Designing a small binder for a Lar family restriction alleviation protein

A phenylalanine sits on a strand of a bacterial restriction alleviation protein of the Lar family, offering its aromatic ring at a site that also holds a tyrosine and several acidic side chains. This protein is the target, and the binder is a helical miniprotein of 90 residues. Every structure and binding outcome here is computed, and none has been measured.

Target sequence: MDLKPICPVCGYSELPEPPYDEQGCASFEICPSCGTEFGYDDATKPAEQLRQAWLDRGAAWWSDRRRPPAGWSGSRQLEESGLLNPKS

Starting binder: GPTAEEIIEEIYIIIAEMDDVDEKIEALDEIFEFFENTDDIKLLTAAIKLFSQFYIIIRKDKKNIKQADKVRKIILKLKARKKELRKKKQ

Here is the predicted structure of the unmutated complex.
Amino acid sequence: MDLKPICPVCGYSELPEPPYDEQGCASFEICPSCGTEFGYDDATKPAEQLRQAWLDRGAAWWSDRRRPPAGWSGSRQLEESGLLNPKS
Amino acid sequence: GPTAEEIIEEIYIIIAEMDDVDEKIEALDEIFEFFENTDDIKLLTAAIKLFSQFYIIIRKDKKNIKQADKVRKIILKLKARKKELRKKKQ
Repeated sequence: MDLKPICPVCGYSELPEPPYDEQGCASFEICPSCGTEFGYDDATKPAEQLRQAWLDRGAAWWSDRRRPPAGWSGSRQLEESGLLNPKS
Repeated sequence: GPTAEEIIEEIYIIIAEMDDVDEKIEALDEIFEFFENTDDIKLLTAAIKLFSQFYIIIRKDKKNIKQADKVRKIILKLKARKKELRKKKQ
């Protein structure tokens, strides 16, 4: 169980809490970067599928209630996250 | 004797067999009342997972978005209580 406040779909690292707590209870937070609702979207589709859908939308910032960090790029965020080399 | 998880699983079966989504939500609302004042973090964790399973089930049908939101709000209340109990036990 990963307790870091990092989205496992897109790599956004400033979530207000981890997607799941130490007992596996979902946060039901929505990632402002990719729009994944933890406890729903990631329970019904694998992270790779959610990630590809977000990439197909241009890796765009999802939230209309939070602005992205200055200079933000979804593709750079994903590249820097290490999520694209899980085969090791 | 039966564990908290075993009791919760029996409740899941009963509610899952209901045909009507509003009936499921009413039952969940009644069960929430039993959990909202518990001091047992293990029981509360199992309850949150039970409600989360029903949230997924109900939300999958787009006509039930509003009903699903009622379940989500209950889950958030239980999670808030769980956080409070963990603070008091620390």

The binder meets the target with its third and fourth helices. Its Ser52, Tyr55 and Ile75 gather around that phenylalanine, Phe28, while its Arg59 and Arg72 form salt bridges with target Glu37. Farther along, binder Thr45, Ile48, Lys49, Lys82 and Arg86 face a target loop running from Asp21 to Cys25. Each variant is built on the best design so far, called the reference, and compared with it. The starting binder is the first reference.

Once A46K, K49N, K82L and R86K are made, the binder is predicted to grip the target more loosely than the reference does. Binder Lys49 lies along target Gly24 and Cys25 and hydrogen bonds to the backbone of Gln23, and the shorter asparagine keeps none of this. Leu82 rests against Gln23 but cannot replace the lysine's hydrogen bond to it or its salt bridge with target Asp21. Lys86 keeps the arginine's pairing with target Glu22, and position 46 makes no lasting contact. The lost polar links are the likely cost, and the changes are dropped.

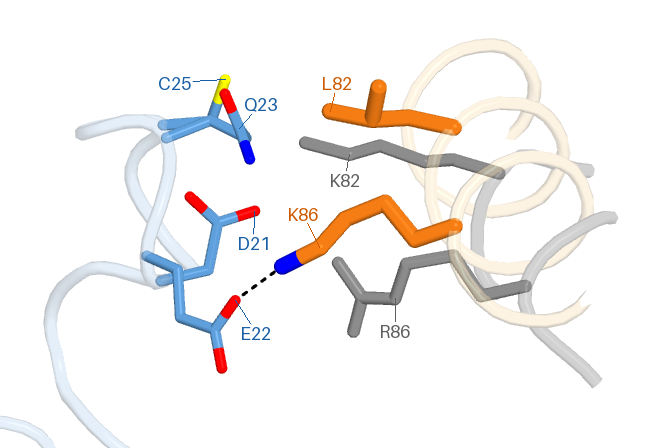
R86K and K82L beside target Asp21, Glu22, Gln23 and Cys25, with old side chains in gray, new ones in orange and target residues in blue. Only one of the repeated predictions is pictured each time, with dashes for its possible hydrogen bonds; a bond that most other predictions lack is treated as absent in the text.

After T45M, K60V, K79Y and K83Y, the binder shows a large predicted loss in affinity. In the reference, binder Thr45 touches target Gln23, and Lys79 lies against target Ser27 and hydrogen bonds to the backbone of Ala26. Lys60 and Lys83 only graze the target. Bulky tyrosines may fit poorly on helix 4, but the variant cannot be placed reliably on the target, so there are no new contacts to check.

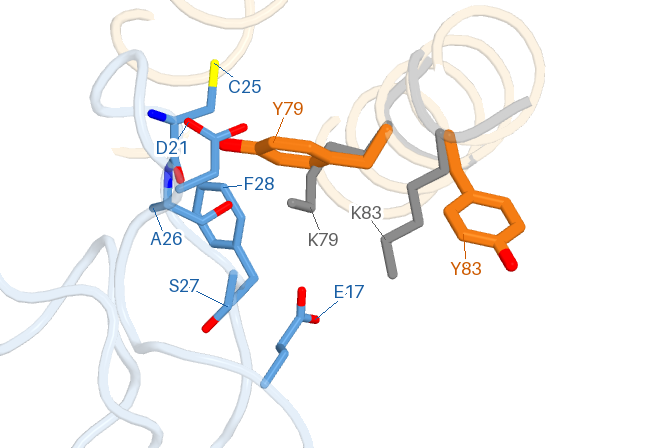
K79Y and K83Y laid onto the reference pose, near target Glu17, Ala26 and Ser27.

With Y55D, R72K, K82R and R86K introduced, the computed affinity falls sharply. Binder Tyr55 normally nestles against target Phe28, Glu37 and Tyr40 and hydrogen bonds to Glu37, while Arg72 links Glu37 with the backbone of Phe28. An aspartate at 55 removes the ring and brings a negative charge toward a glutamate. That looks more disruptive than exchanging basic residues at 72, 82 and 86, but no dependable complex emerges and the effects cannot be separated.

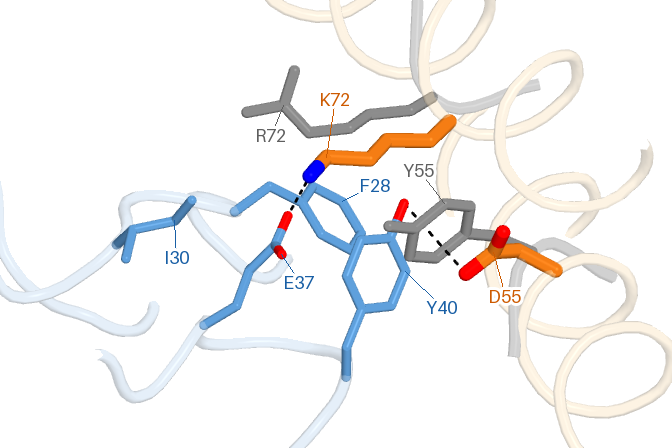
Y55D and R72K with target Phe28, Ile30, Glu37 and Tyr40.

Once I56V, R59K and K60Q are introduced on helix 3, the modelled interaction strengthens. Binder Ile56 only skims target Gly39, Tyr40, Ala43 and Thr44, whereas the smaller valine settles against Tyr40. Lys59 keeps the arginine's salt bridge with target Glu37 and its contact with Tyr40, and Gln60 stays as peripheral as the lysine it replaces. A better fit at 56 is plausible, though untested alone. All three changes enter the reference.

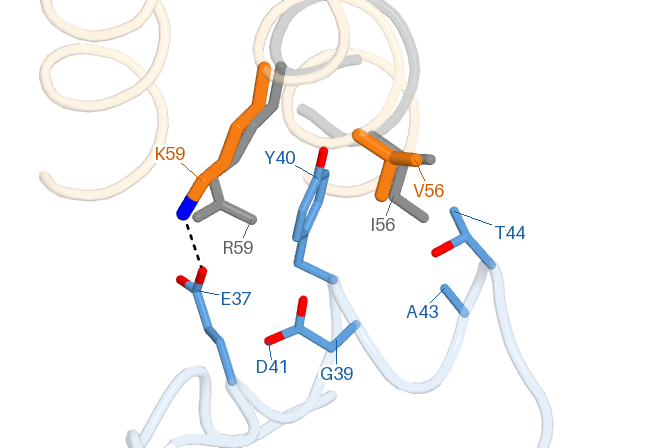
I56V and R59K with target Glu37, Gly39, Tyr40, Ala43 and Thr44.

Once T45S and R86K are made, the binder is expected to hold the target more tightly than the reference does. Binder Thr45 touches target Gln23 and Cys25 in this reference, and serine retains only Gln23. Lys86 preserves the salt bridge with target Glu22 and adds a hydrogen bond to Gln23. Elsewhere, binder Lys79 and Lys83 gain salt bridges with target Glu17, and Lys79 moves its hydrogen bond from the backbone of Ala26 to that of Ser27. Better charge pairing along helix 4 may explain the gain, and both changes are kept.

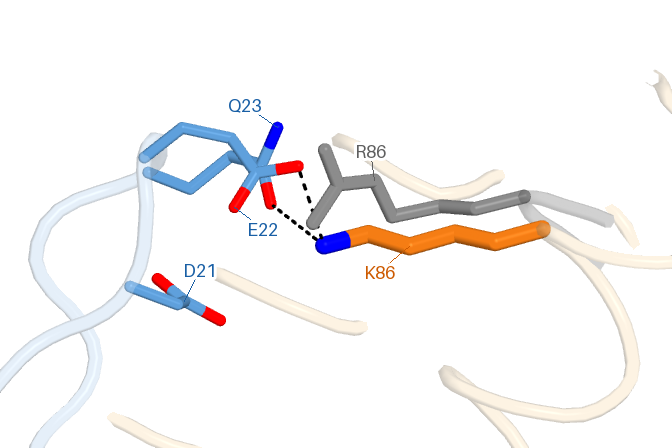
R86K beside target Asp21, Glu22 and Gln23.

After E36K, A46N, S52A and K88L, the binder shows a predicted gain in affinity over the reference. Only position 52, on helix 3, is in steady contact, meeting target Phe28 as either serine or alanine. Removing a hydroxyl may give the ring a more suitable nonpolar neighbor, although the other changes could contribute indirectly. All four carry forward, and in the resulting model binder Lys86 pairs with target Asp21 instead of Glu22.

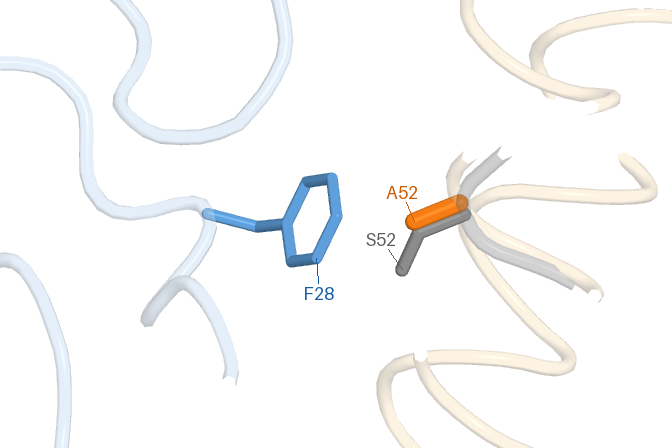
S52A next to target Phe28.

With S45E, A52G, L76I and K86F introduced, the predicted affinity drops steeply. Gly52 lacks the methyl group that met target Phe28. Phe86 leans on target Gln23 but gives up the lysine's hydrogen bond and salt bridge, and Ile76 loses a faint contact with target Ser27. Glu45 touches target Gln23 and Cys25, bringing negative charge to an already acidic loop, and the unchanged binder Lys49 loses its hold there. Any of these could matter, and the reference stands.

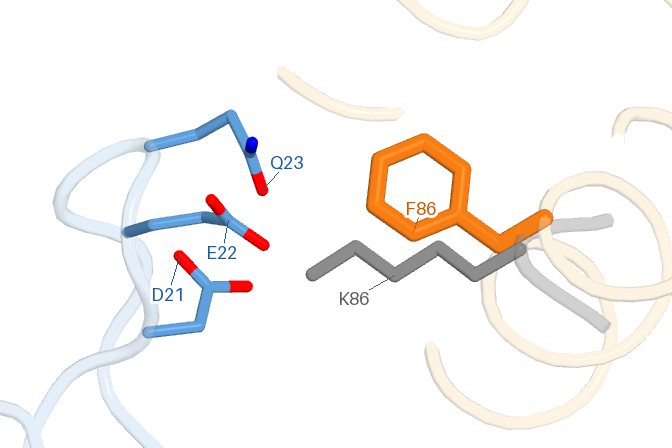
K86F beside target Asp21, Glu22 and Gln23.

Once K49N and K59R are introduced, the computed interaction weakens. Arg59 makes the same contacts with target Glu37 and Tyr40 as the lysine. Asn49, however, merely brushes target Cys25, losing the contact with Gly24 and the hydrogen bond to the Gln23 backbone. This points to position 49, where asparagine can donate a hydrogen bond but probably lacks the reach. Neither change is kept.

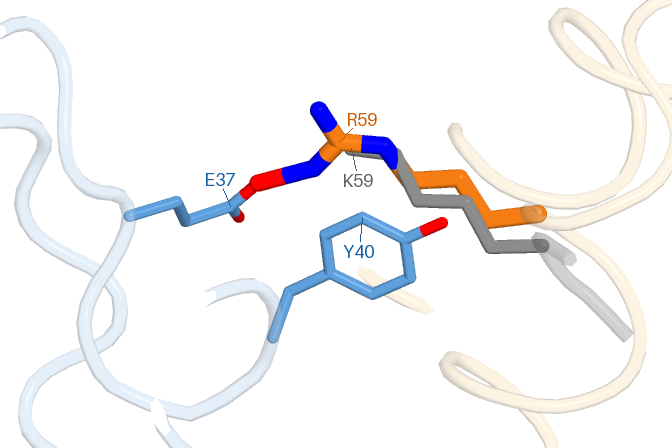
K59R with target Glu37 and Tyr40.

Once S45H, K49L, Y55R and K86L are made, the binder is predicted to grip far more loosely than the reference does. Leucine side chains cannot supply the polar bonds that binder Lys49 and Lys86 make to the target loop, and histidine adds bulk where Ser45 meets target Gln23. Arg55 could in principle pair with target Glu37, but it sacrifices the ring that lies against Phe28 and Tyr40. With no trustworthy bound arrangement, these remain chemical inferences.

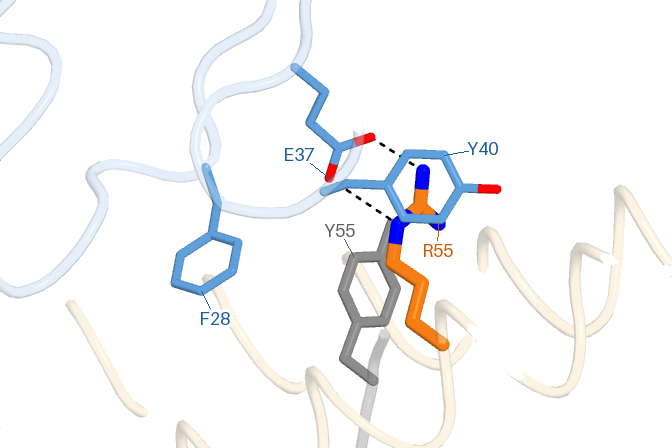
Y55R with target Phe28, Glu37 and Tyr40.

After E9R, I31A and L43T, the binder shows about the same predicted affinity as the reference. These positions lie on helices 1, 2 and 3 respectively, and none has a lasting contact with the target before or after. That fits the neutral result, and the changes are not adopted.

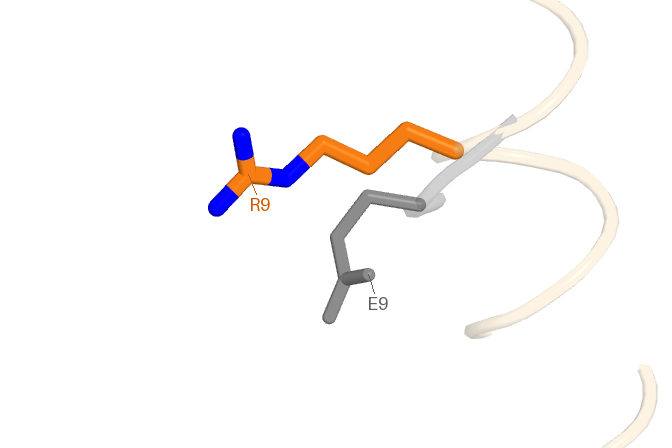
E9R on the binder, with no target residue close enough to draw.

With T3S and E6T introduced, the computed affinity holds steady. Binder position 3 is in the opening loop and position 6 is on helix 1, both away from the target with either side chain. The reference stays as it is.

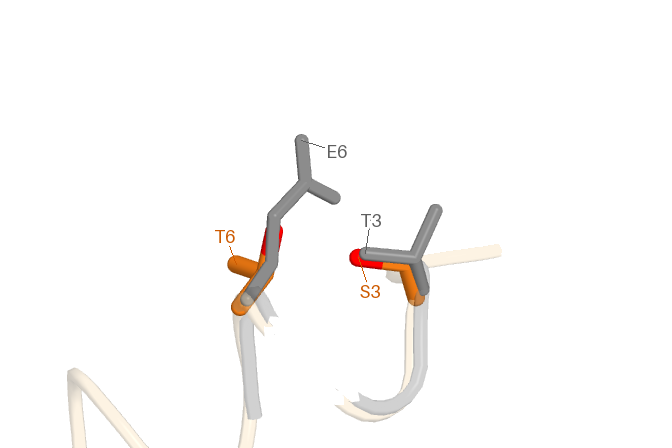
T3S and E6T on the binder, with no target residue within drawing range.

Once K49A, L76I and K83I are introduced, the modelled interaction weakens greatly. Ala49 loses the lysine's contacts with target Gln23, Gly24 and Cys25, and Ile83 cannot form the salt bridge with target Glu17. Position 76 just grazes target Ser27 either way. Removing the lysines is the likelier cause, since it releases an attachment on each interface helix.

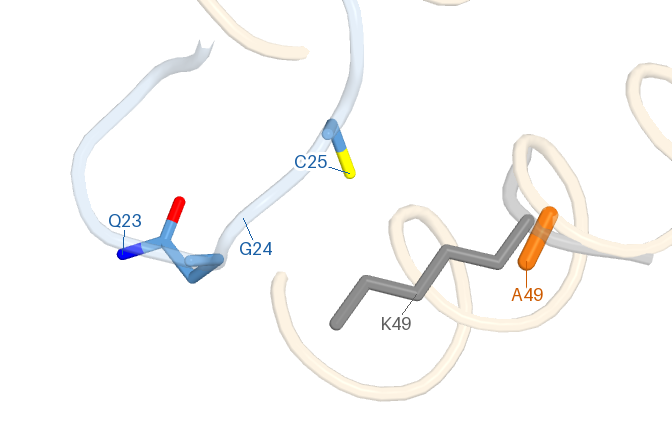
K49A beside target Gln23, Gly24 and Cys25.

Once K59E, R72M, I75L and K86Q are made, the expected grip is much looser than that of the reference. Binder Lys59 and Arg72 are the positive partners of target Glu37, and here one becomes negative and the other neutral. Leu75 reshapes a side chain that meets target Phe28, and Gln86 removes a charge facing target Asp21. Repulsion at Glu37 is a reasonable suspect, but the variant's placement is too uncertain to show it.

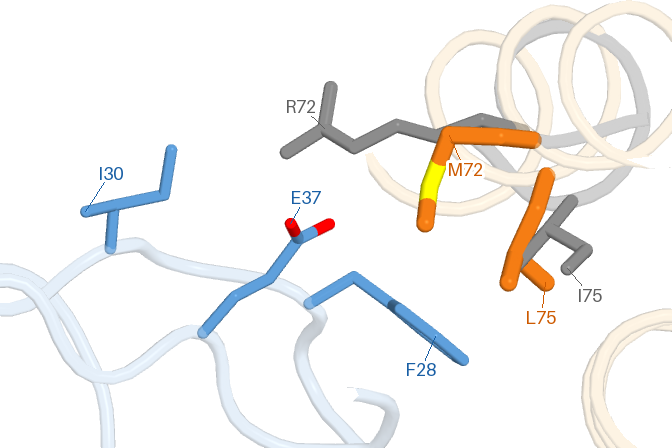
R72M and I75L with target Phe28, Ile30 and Glu37.

After S45V, K59Y and K82L, the binder shows a large loss in predicted affinity. Val45 still touches target Gln23, and Tyr59 still touches target Tyr40 but has no salt bridge with Glu37. Leu82 gives up the lysine's bonds to target Asp21 and Gln23. Binder Lys79 and Lys83 also lose target Glu17, with Lys79 returning its hydrogen bond to Ala26. A new backbone hydrogen bond from binder Asp61 to Tyr40 apparently cannot offset so much lost charge pairing.

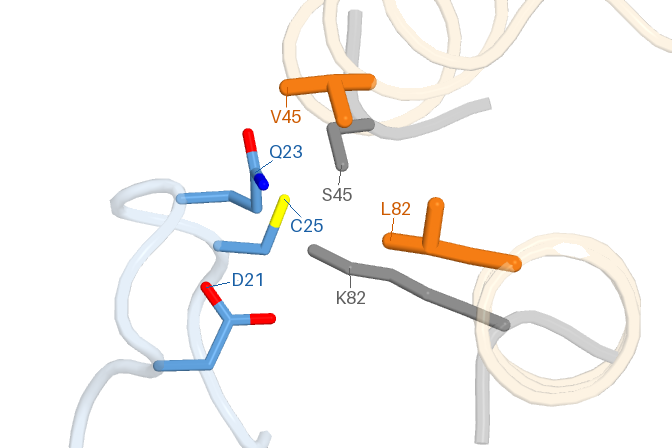
K82L and S45V with target Asp21, Gln23 and Cys25.

With A52V, L76Y, K82R and K86M introduced, the modelled affinity falls a long way. Valine may crowd target Phe28 where alanine fits, and tyrosine adds bulk where Leu76 skims target Ser27. Of the binder lysines that bond to target Asp21 and Gln23, one changes shape and the other loses its charge. No reliable complex is available to distinguish these explanations.

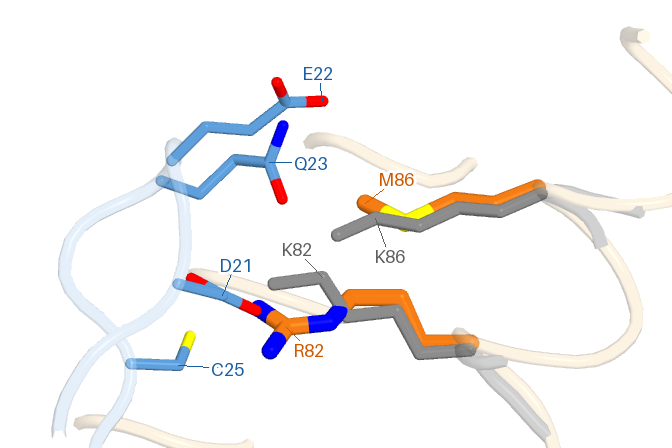
K82R and K86M laid onto the reference pose, near target Asp21, Glu22, Gln23 and Cys25.

Once I41T, L76M and K82M are introduced, the predicted interaction becomes far weaker. Thr41 loses a marginal contact with target Gln23, while Met76 gains contact with target Phe28. Met82 is roughly as long as lysine but lacks its charged tip, and the salt bridge with target Asp21 and hydrogen bond to Gln23 both disappear. Together with the leucine variants, this suggests that a nonpolar chain is not enough at 82.

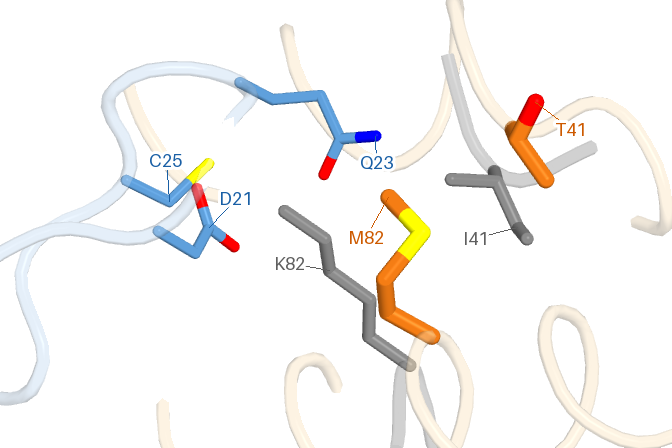
K82M and I41T with target Asp21, Gln23 and Cys25.

The best design overall therefore carries E36K, T45S, A46N, S52A, I56V, R59K, K60Q, R86K and K88L. It is predicted to bind far better than the starting binder, and its interface is modelled with confidence.

Final binder: GPTAEEIIEEIYIIIAEMDDVDEKIEALDEIFEFFKNTDDIKLLSNAIKLFAQFYVIIKQDKKNIKQADKVRKIILKLKARKKELKKLKQ

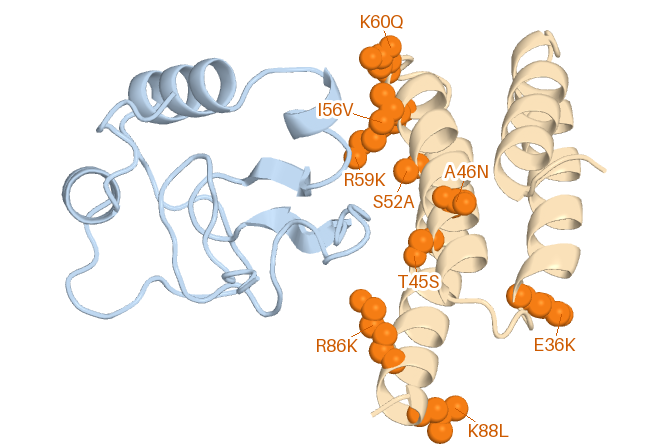
The whole final complex, with the target in pale blue, the binder in pale orange and side chains that differ from the start as orange spheres.

The predictions favor a binder that surrounds target Phe28 and Tyr40 with a close-fitting, largely nonpolar patch: a small alanine at 52, valine at 56, isoleucine at 75 and a tyrosine at 55 that also hydrogen bonds to target Glu37. Around this patch they favor long, positively charged side chains, with Lys59 and Arg72 for target Glu37, Lys79 and Lys83 for Glu17, and Lys82 and Lys86 for Asp21 and Gln23. Against the target loop, binder Ser45 and Ile48 supply close contact while Lys49 reaches the backbone.

Because the changes come in groups, the preference at any single position is an inference. Still, the predictions argue against shortening Lys49, replacing Tyr55 with a charged residue, making the basic interface positions neutral, or facing the target's acids with more acids. The positions sampled on the binder's first helix, away from the target, appear to make little difference.